# Designing a minibinder against a Bacillales glyoxalase

Target, a glyoxalase from Bacillales: MNMIKGLLHAQITIPTGAEKEARAFYCDVLGLEEVSKPASLIDREGFWLKAGDRTLFVGVSDTEGRNAYLSYEVANIDDMRERLQSYGILLKECKAIPDYERFECFDPFGNILEFIMPISAFTYCS

Starting binder: GNEEALEKALEVFKKHLSKEDYEYAKKRMEEFFEEFEEMDEEAEEGDEEILENFANNFYSEMFRNIIKSGVSKEDAKELAKALSGFLEYLLQ

Folding the sequences together gives this model.
Amino acid sequence: MNMIKGLLHAQITIPTGAEKEARAFYCDVLGLEEVSKPASLIDREGFWLKAGDRTLFVGVSDTEGRNAYLSYEVANIDDMRERLQSYGILLKECKAIPDYERFECFDPFGNILEFIMPISAFTYCS
Amino acid sequence: GNEEALEKALEVFKKHLSKEDYEYAKKRMEEFFEEFEEMDEEAEEGDEEILENFANNFYSEMFRNIIKSGVSKEDAKELAKALSGFLEYLLQ
């Protein structure tokens, strides 16, 4: 039995005064749902997003780097590519990883997002 | 060519931004273009990633400027598409 049950959330940082731009990217472009800030963190600048069963904290910091690298599993990578391109997001082709299709982009602050989908090498359909 | 691609992107920016915001965006896009062309002329095989990162950094700067300008979401989308179209043309 593993003592660690899993990752609870991830954190990225944005500069002071950039919440509007961050919501434009993460909520409007990516479509992530903003959720309520936990009461124990009411004094932390930033906002919380839901990504599937986990959460992402977009925190304000002027002293931390903007070099987070988070991977987002998607149900349909072609649909995600088309959505991001329709919003004018530059996509970056990545090194091939066996059994996955993926691409990257940057958020407006330098954080890297990977979008990734497993590719079945062969699906048995009886 | 590259200068025509820049001009086309600037036409979209002029259409959707205030005069003040357009003049700032134009200055930044022209400065980026000159720097990009200098880097591209000096580029060697294997330097594609450097050029891509330079363009991505500029895209991020301009995306934030577009949002800060306060244009509608539809206008912001048009501006972002013109910007990315220009940058993709330069990187091909």

All structures and binding outcomes here are computed predictions, not measurements.

## Variant 1

Is any binding penalty predicted from Ser60Glu?

Result: Yes, a large one. Ser60, on binder helix 3, hydrogen-bonds to the backbone of target Asp107 and rests against Pro108. With glutamate, no reliable pose emerges, perhaps because its negative charge is unwelcome near Asp107.

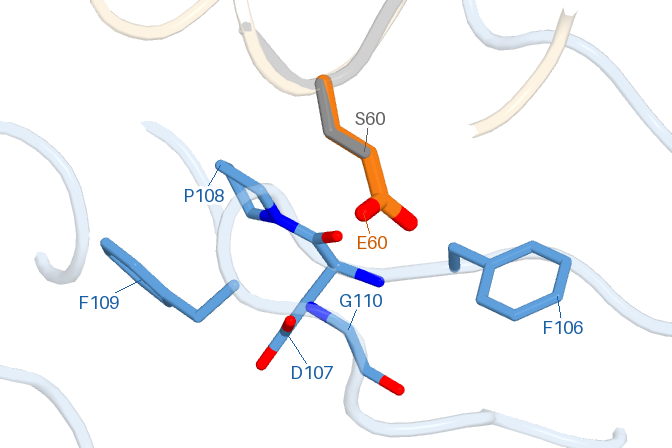
Ser60Glu overlaid on the earlier pose near target Asp107 and Pro108, with the old side chain gray, the new one orange and target residues blue. Dashes in these pictures mark polar contacts in a single prediction; some don't hold up in repeat predictions, and the text doesn't count them.

## Variant 2

Is the variant with Tyr59Asn and Arg64His expected to bind worse?

Result: Yes, much worse. On helix 3, Tyr59 lies against target Gly88, Ile89 and Leu90, while Arg64 meets target Glu21, Pro108 and Phe109. Each also makes a backbone hydrogen bond. The variant has no dependable pose. Both new side chains may be too short, but their effects cannot be separated.

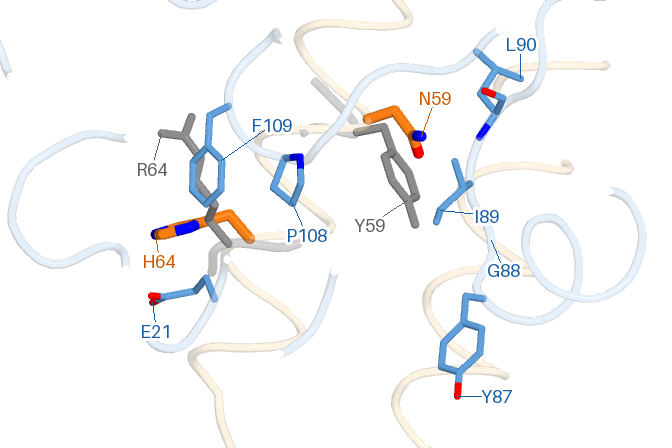
Tyr59Asn and Arg64His with target Glu21, Gly88, Leu90 and Pro108.

## Variant 3

A colleague expects Phe63Leu to bind more poorly than the running best. Does the prediction agree?

Result: Yes, predicted binding falls. Phe63, on helix 3, sits against target Phe25 and Pro108. Leucine leaves the pose uncertain, suggesting that a smaller hydrophobic group cannot stand in for the flat ring.

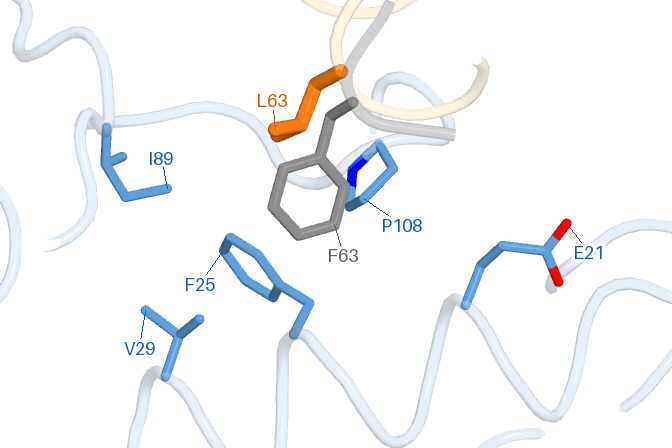
Phe63Leu with target Phe25, Val29, Ile89 and Pro108.

## Variant 4

Does Lys73Arg improve predicted binding?

Result: No, it drops sharply. Lys73, on binder helix 4, forms a salt bridge with target Asp28. Arginine keeps the positive charge yet yields no reliable pose, which the contacts do not explain.

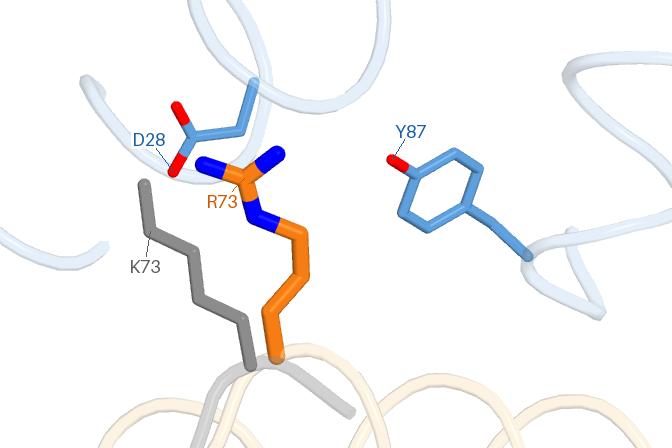
Lys73Arg with target Asp28 and Tyr87.

## Variant 5

Is Glu52Thr with Ile67Lys a predicted gain, loss or neutral change?

Result: A large loss. On helix 3, Glu52 only grazes target Lys92, whereas Ile67 nestles against target Lys20, Glu21 and Ala24. The variant cannot be placed with confidence. Putting a charge in place of isoleucine is a plausible cause, though neither replacement is isolated.

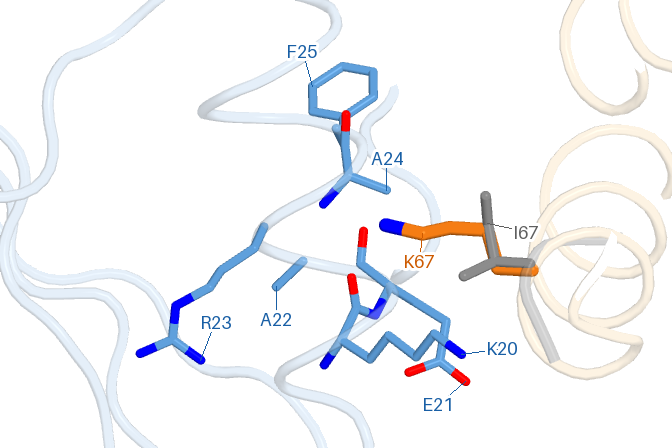
Ile67Lys overlaid on the earlier pose near target Lys20, Glu21 and Ala24.

## Variant 6

Do Arg64Ser and Leu87Glu carry a predicted binding penalty?

Result: Yes, a heavy one, and the pose becomes uncertain. Serine lacks the reach of Arg64 toward target Glu21, Pro108 and Phe109. On helix 4, glutamate replaces a hydrophobic contact with target Leu90 by a charged group. Either could be responsible.

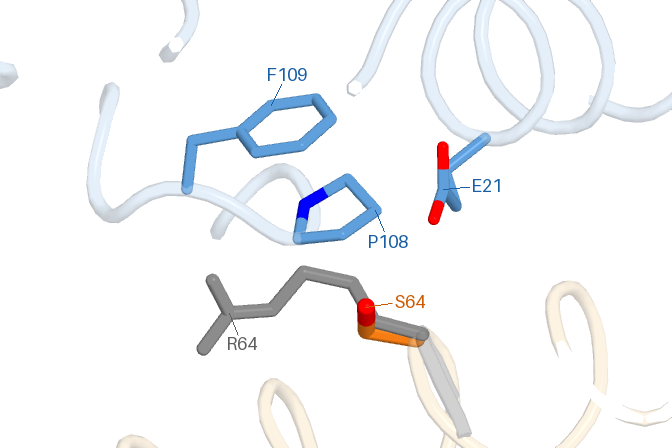
Arg64Ser overlaid on the earlier pose near target Glu21, Pro108 and Phe109.

## Variant 7

Will the variant with Tyr59Glu and Phe63Tyr bind worse in the model?

Result: Yes, far worse, with no trustworthy pose. Glutamate brings charge where Tyr59 meets target Ile89 and Leu90, and tyrosine adds a hydroxyl where Phe63 meets target Phe25 and Pro108. These nonpolar surfaces may resist either change.

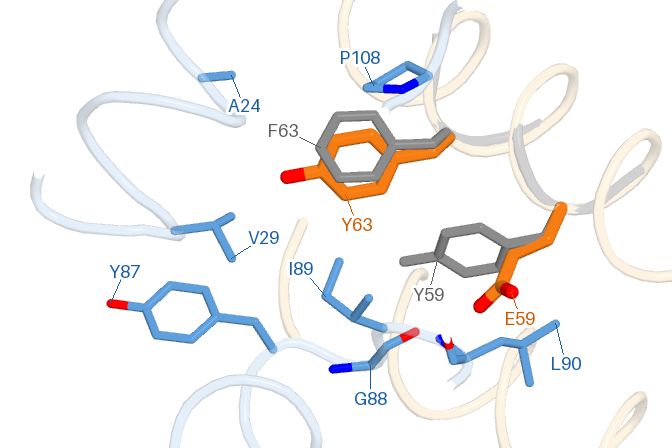
Tyr59Glu and Phe63Tyr overlaid on the earlier pose near target Val29, Ile89, Leu90 and Pro108.

## Variant 8

Is a colleague right to expect weaker binding from Ile67Thr?

Result: Yes, it is predicted to be much weaker, and no firm pose is found. Threonine is branched like isoleucine but smaller and more polar. The target helix at Lys20, Glu21 and Ala24 seems to need fuller hydrophobic cover.

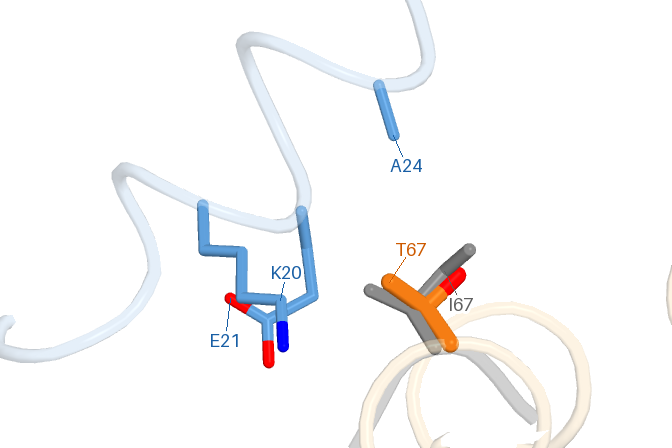
Ile67Thr with target Lys20, Glu21 and Ala24.

## Variant 9

Does Asn56Gln make the modeled binding stronger?

Result: Yes, much stronger. Asn56, on helix 3, touches target Phe106. Glutamine keeps that contact and also reaches target Leu90, leaning on it and hydrogen-bonding to its backbone. The extra methylene probably brings the amide within range. This variant becomes the running best.

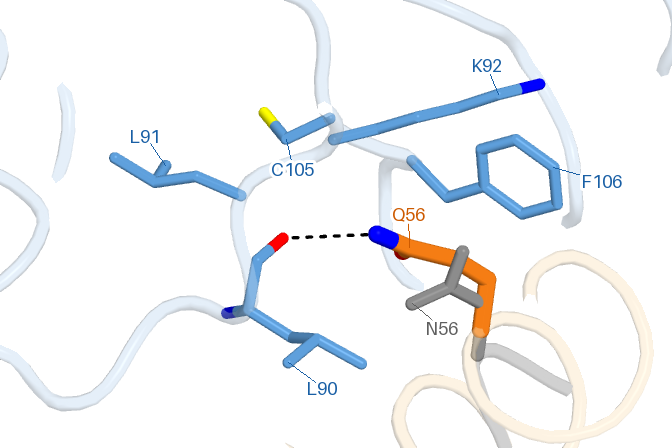
Asn56Gln with target Leu90, Lys92 and Phe106.

## Variant 10

Gain, loss or neutral: what is predicted for Lys77Arg with Leu87Lys?

Result: A large loss. On helix 4, Lys77 lies against target Tyr87, and Leu87 against target Leu90. The variant has no reliable pose. As in variant 6, charge at binder position 87 is a suspect, but it is never tested alone.

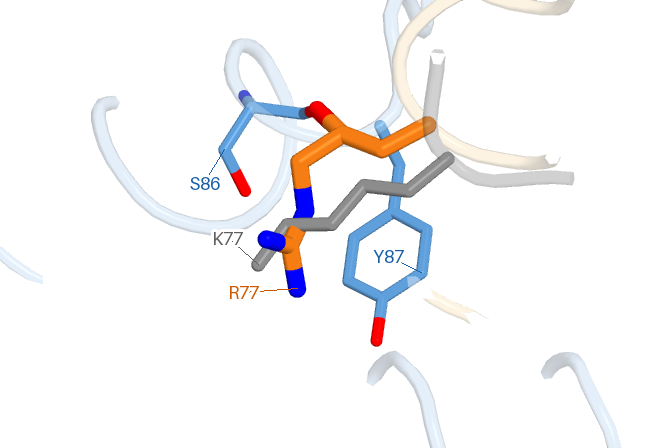
Lys77Arg with target Ser86 and Tyr87.

## Variant 11

Is there a predicted penalty from Ala80Leu with Ser84Thr?

Result: None; predicted binding improves. On helix 4, Leu80 touches target Gly88, as alanine does. Thr84 keeps serine's hydrogen bond to the Gly88 backbone and its contact with target Leu90, but stops packing against Gly88. Added nonpolar bulk may fit this loop more snugly, though neither replacement can take sole credit. Both enter the running best.

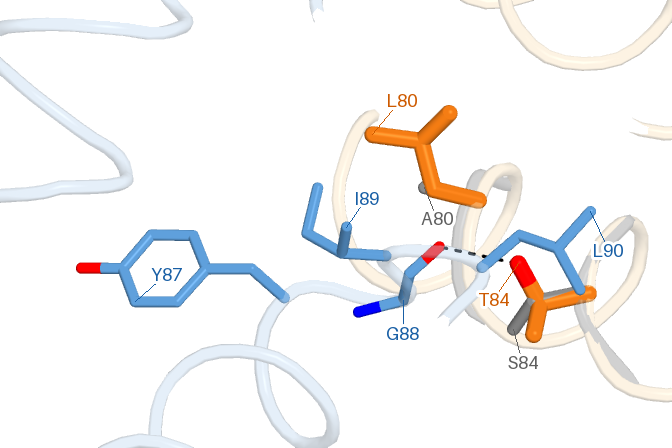
Ala80Leu and Ser84Thr with target Tyr87, Gly88, Ile89 and Leu90.

## Variant 12

Is the Lys68Val variant expected to bind worse?

Result: Yes, far worse. On helix 3, valine still touches target Glu21 but lacks lysine's complementary charge. Elsewhere, binder Gln56 loses its hold on target Leu90, Tyr59 switches its backbone hydrogen bond from target Gly88 to Leu90, and Phe63 picks up target Ile89. The cost may come from this wider shift as well as the lost charge.

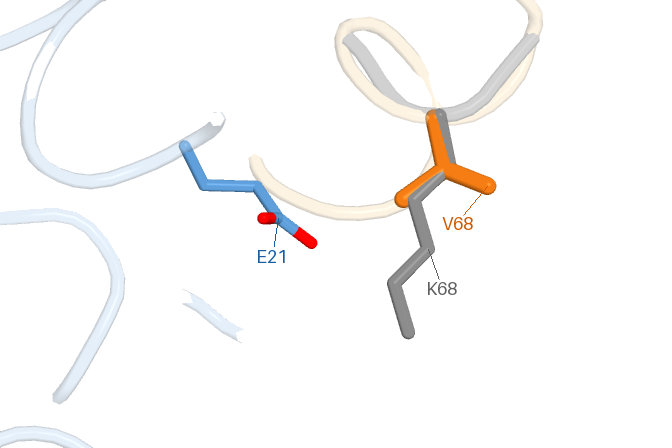
Lys68Val with target Glu21.

## Variant 13

A colleague expects Gln56Leu to bind more poorly than the running best. Does the model agree?

Result: Yes, by a wide predicted margin. In the running best, Gln56 touches target Leu90 and Phe106 and hydrogen-bonds to both backbones. Leucine keeps only the packing against Phe106. Binder Tyr59 also loses target Gly88 and Ile89, while binder Glu88 gains Leu90. In this background, the amide may help keep Tyr59 seated.

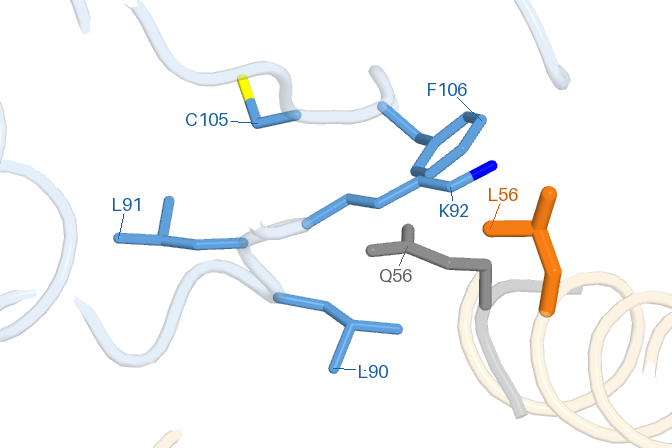
Gln56Leu with target Leu90, Lys92 and Phe106.

## Variant 14

Does Tyr59His raise predicted binding?

Result: Yes, it goes up. Histidine keeps the hydrogen bond to the backbone of target Gly88 and the contacts with Ile89 and Leu90, while no longer packing against Gly88. Binder Asn57 now meets target Phe106, and Phe63 meets Ile89. The smaller ring may let helix 3 settle closer. His59 joins the running best.

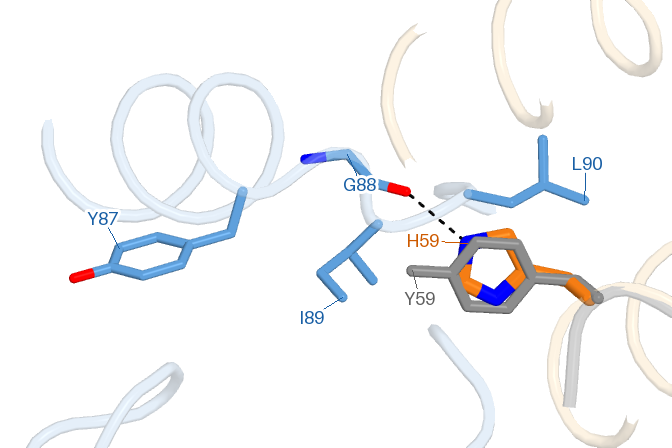
Tyr59His with target Gly88, Ile89 and Leu90.

## Variant 15

Does the model label Lys81Gly a gain, a loss or neutral?

Result: Neutral. Lys81, on helix 4, only brushes target Gln85, Ser86 and Gly88, and glycine retains a faint contact with Gly88. The side chain apparently contributes little. The running best keeps Lys81.

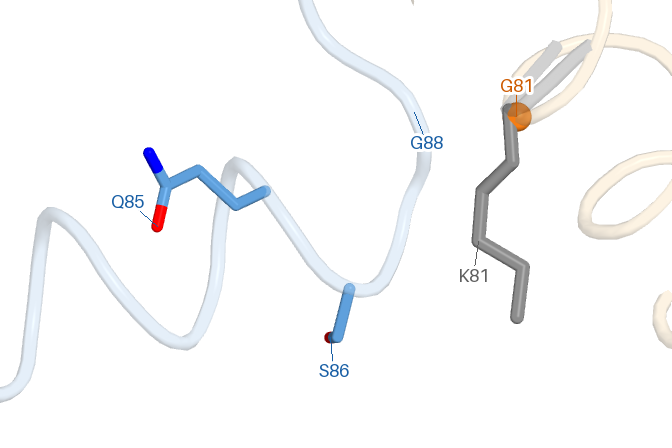
Lys81Gly with target Gln85, Ser86 and Gly88.

## Variant 16

Is any binding penalty expected from Asn57Ala?

Result: None, and no bonus either. Asn57, on helix 3, touches target Phe106, whereas alanine makes no lasting contact. That contact seems dispensable, but Asn57 stays.

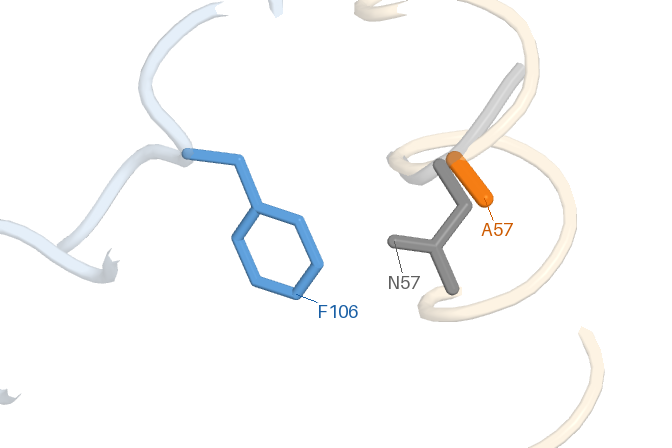
Asn57Ala with target Phe106.

## Variant 17

With His59 now in place, is Gln56Leu predicted to bind worse?

Result: No, about equally. Leucine gives up glutamine's backbone hydrogen bonds but lies against target Leu90, Lys92 and Phe106, and this broader packing may compensate. The variant differs from variant 13 only at binder position 59, showing how a replacement can depend on its neighbor. Gln56 is retained.

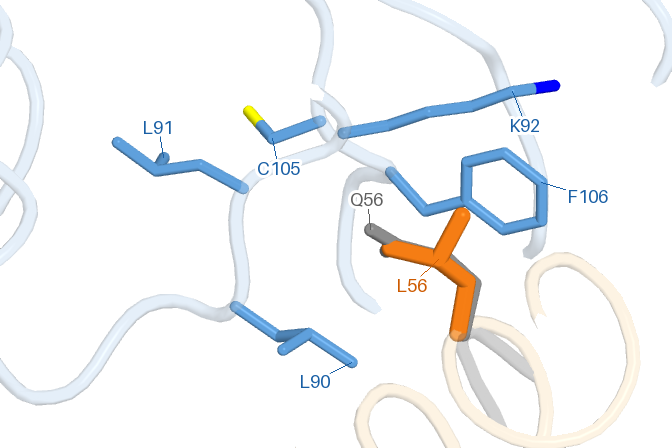
Gln56Leu with target Leu90, Lys92 and Phe106.

## Variant 18

Is a colleague right to expect poorer binding from Ser60Gln?

Result: No, predicted binding is comparable. Glutamine trades serine's hydrogen bond to the backbone of target Asp107 for one to Gly110, keeps Pro108 and adds Phe106. Binder Lys81 gains target Ser86, but binder Glu49 loses its salt bridge with target Lys92. Gln56 loses its hydrogen bond to Phe106, and Asn57 its contact there. Tolerance of glutamine suggests that charge, more than size, hurts variant 1, although the backgrounds differ. Ser60 stays.

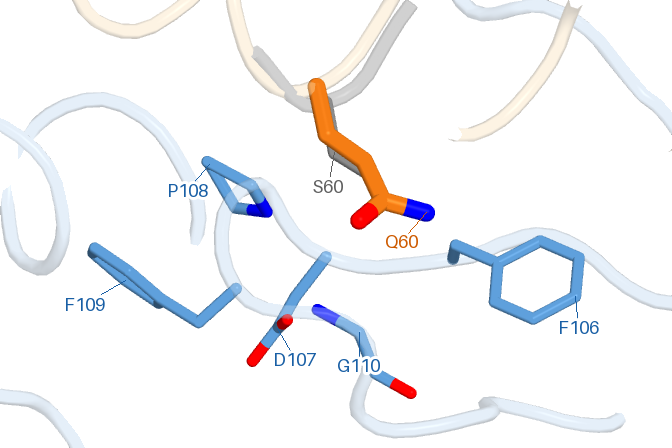
Ser60Gln with target Phe106, Asp107, Pro108 and Gly110.

## The overall best design

Variant 14 is the overall best. It carries Asn56Gln, Tyr59His, Ala80Leu and Ser84Thr, has a confidently modeled interface, and is predicted to bind far better than the starting binder.

Final binder: GNEEALEKALEVFKKHLSKEDYEYAKKRMEEFFEEFEEMDEEAEEGDEEILENFAQNFHSEMFRNIIKSGVSKEDAKELLKALTGFLEYLLQ

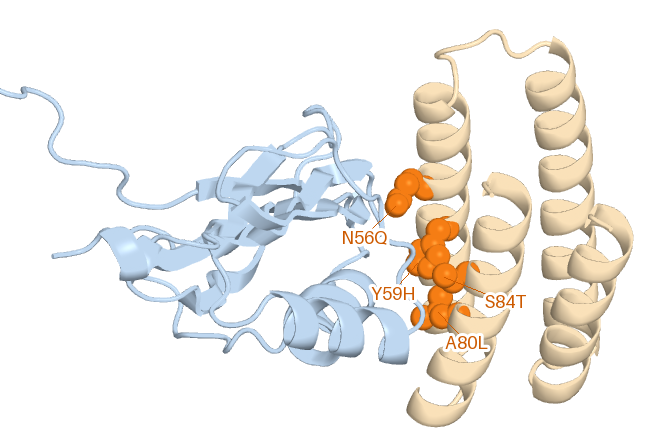
The final complex, with the target pale blue, the binder pale orange and side chains that differ from the start as orange spheres.

## What this target wants

The predictions favor a binder that grips the target's Gly88 to Leu90 loop with both hydrogen bonds and nonpolar packing. Binder Gln56 bonds to the backbones of target Leu90 and Phe106, while His59 and Thr84 bond to that of Gly88. Leu80 and Leu87 add hydrophobic cover, with Leu80 and Thr84 supported only as a pair. Leucine matches glutamine at position 56 alongside His59, but not alongside Tyr59.

Further along helix 3, they favor an uncharged polar residue at 60, phenylalanine at 63 against the nonpolar patch around target Phe25 and Pro108, and isoleucine at 67 beside target Ala24. Positive side chains suit the acidic edge: Arg64 and Lys68 near target Glu21, and Lys73 at target Asp28. Binder positions 57 and 81 tolerate trimming.

The predictions argue against glutamate at 60, leucine at 63, threonine at 67, valine at 68 and even arginine at 73. Charge at 59, 67 or 87, tyrosine at 63 and shorter side chains at 64 also look risky, though that evidence comes only from paired replacements.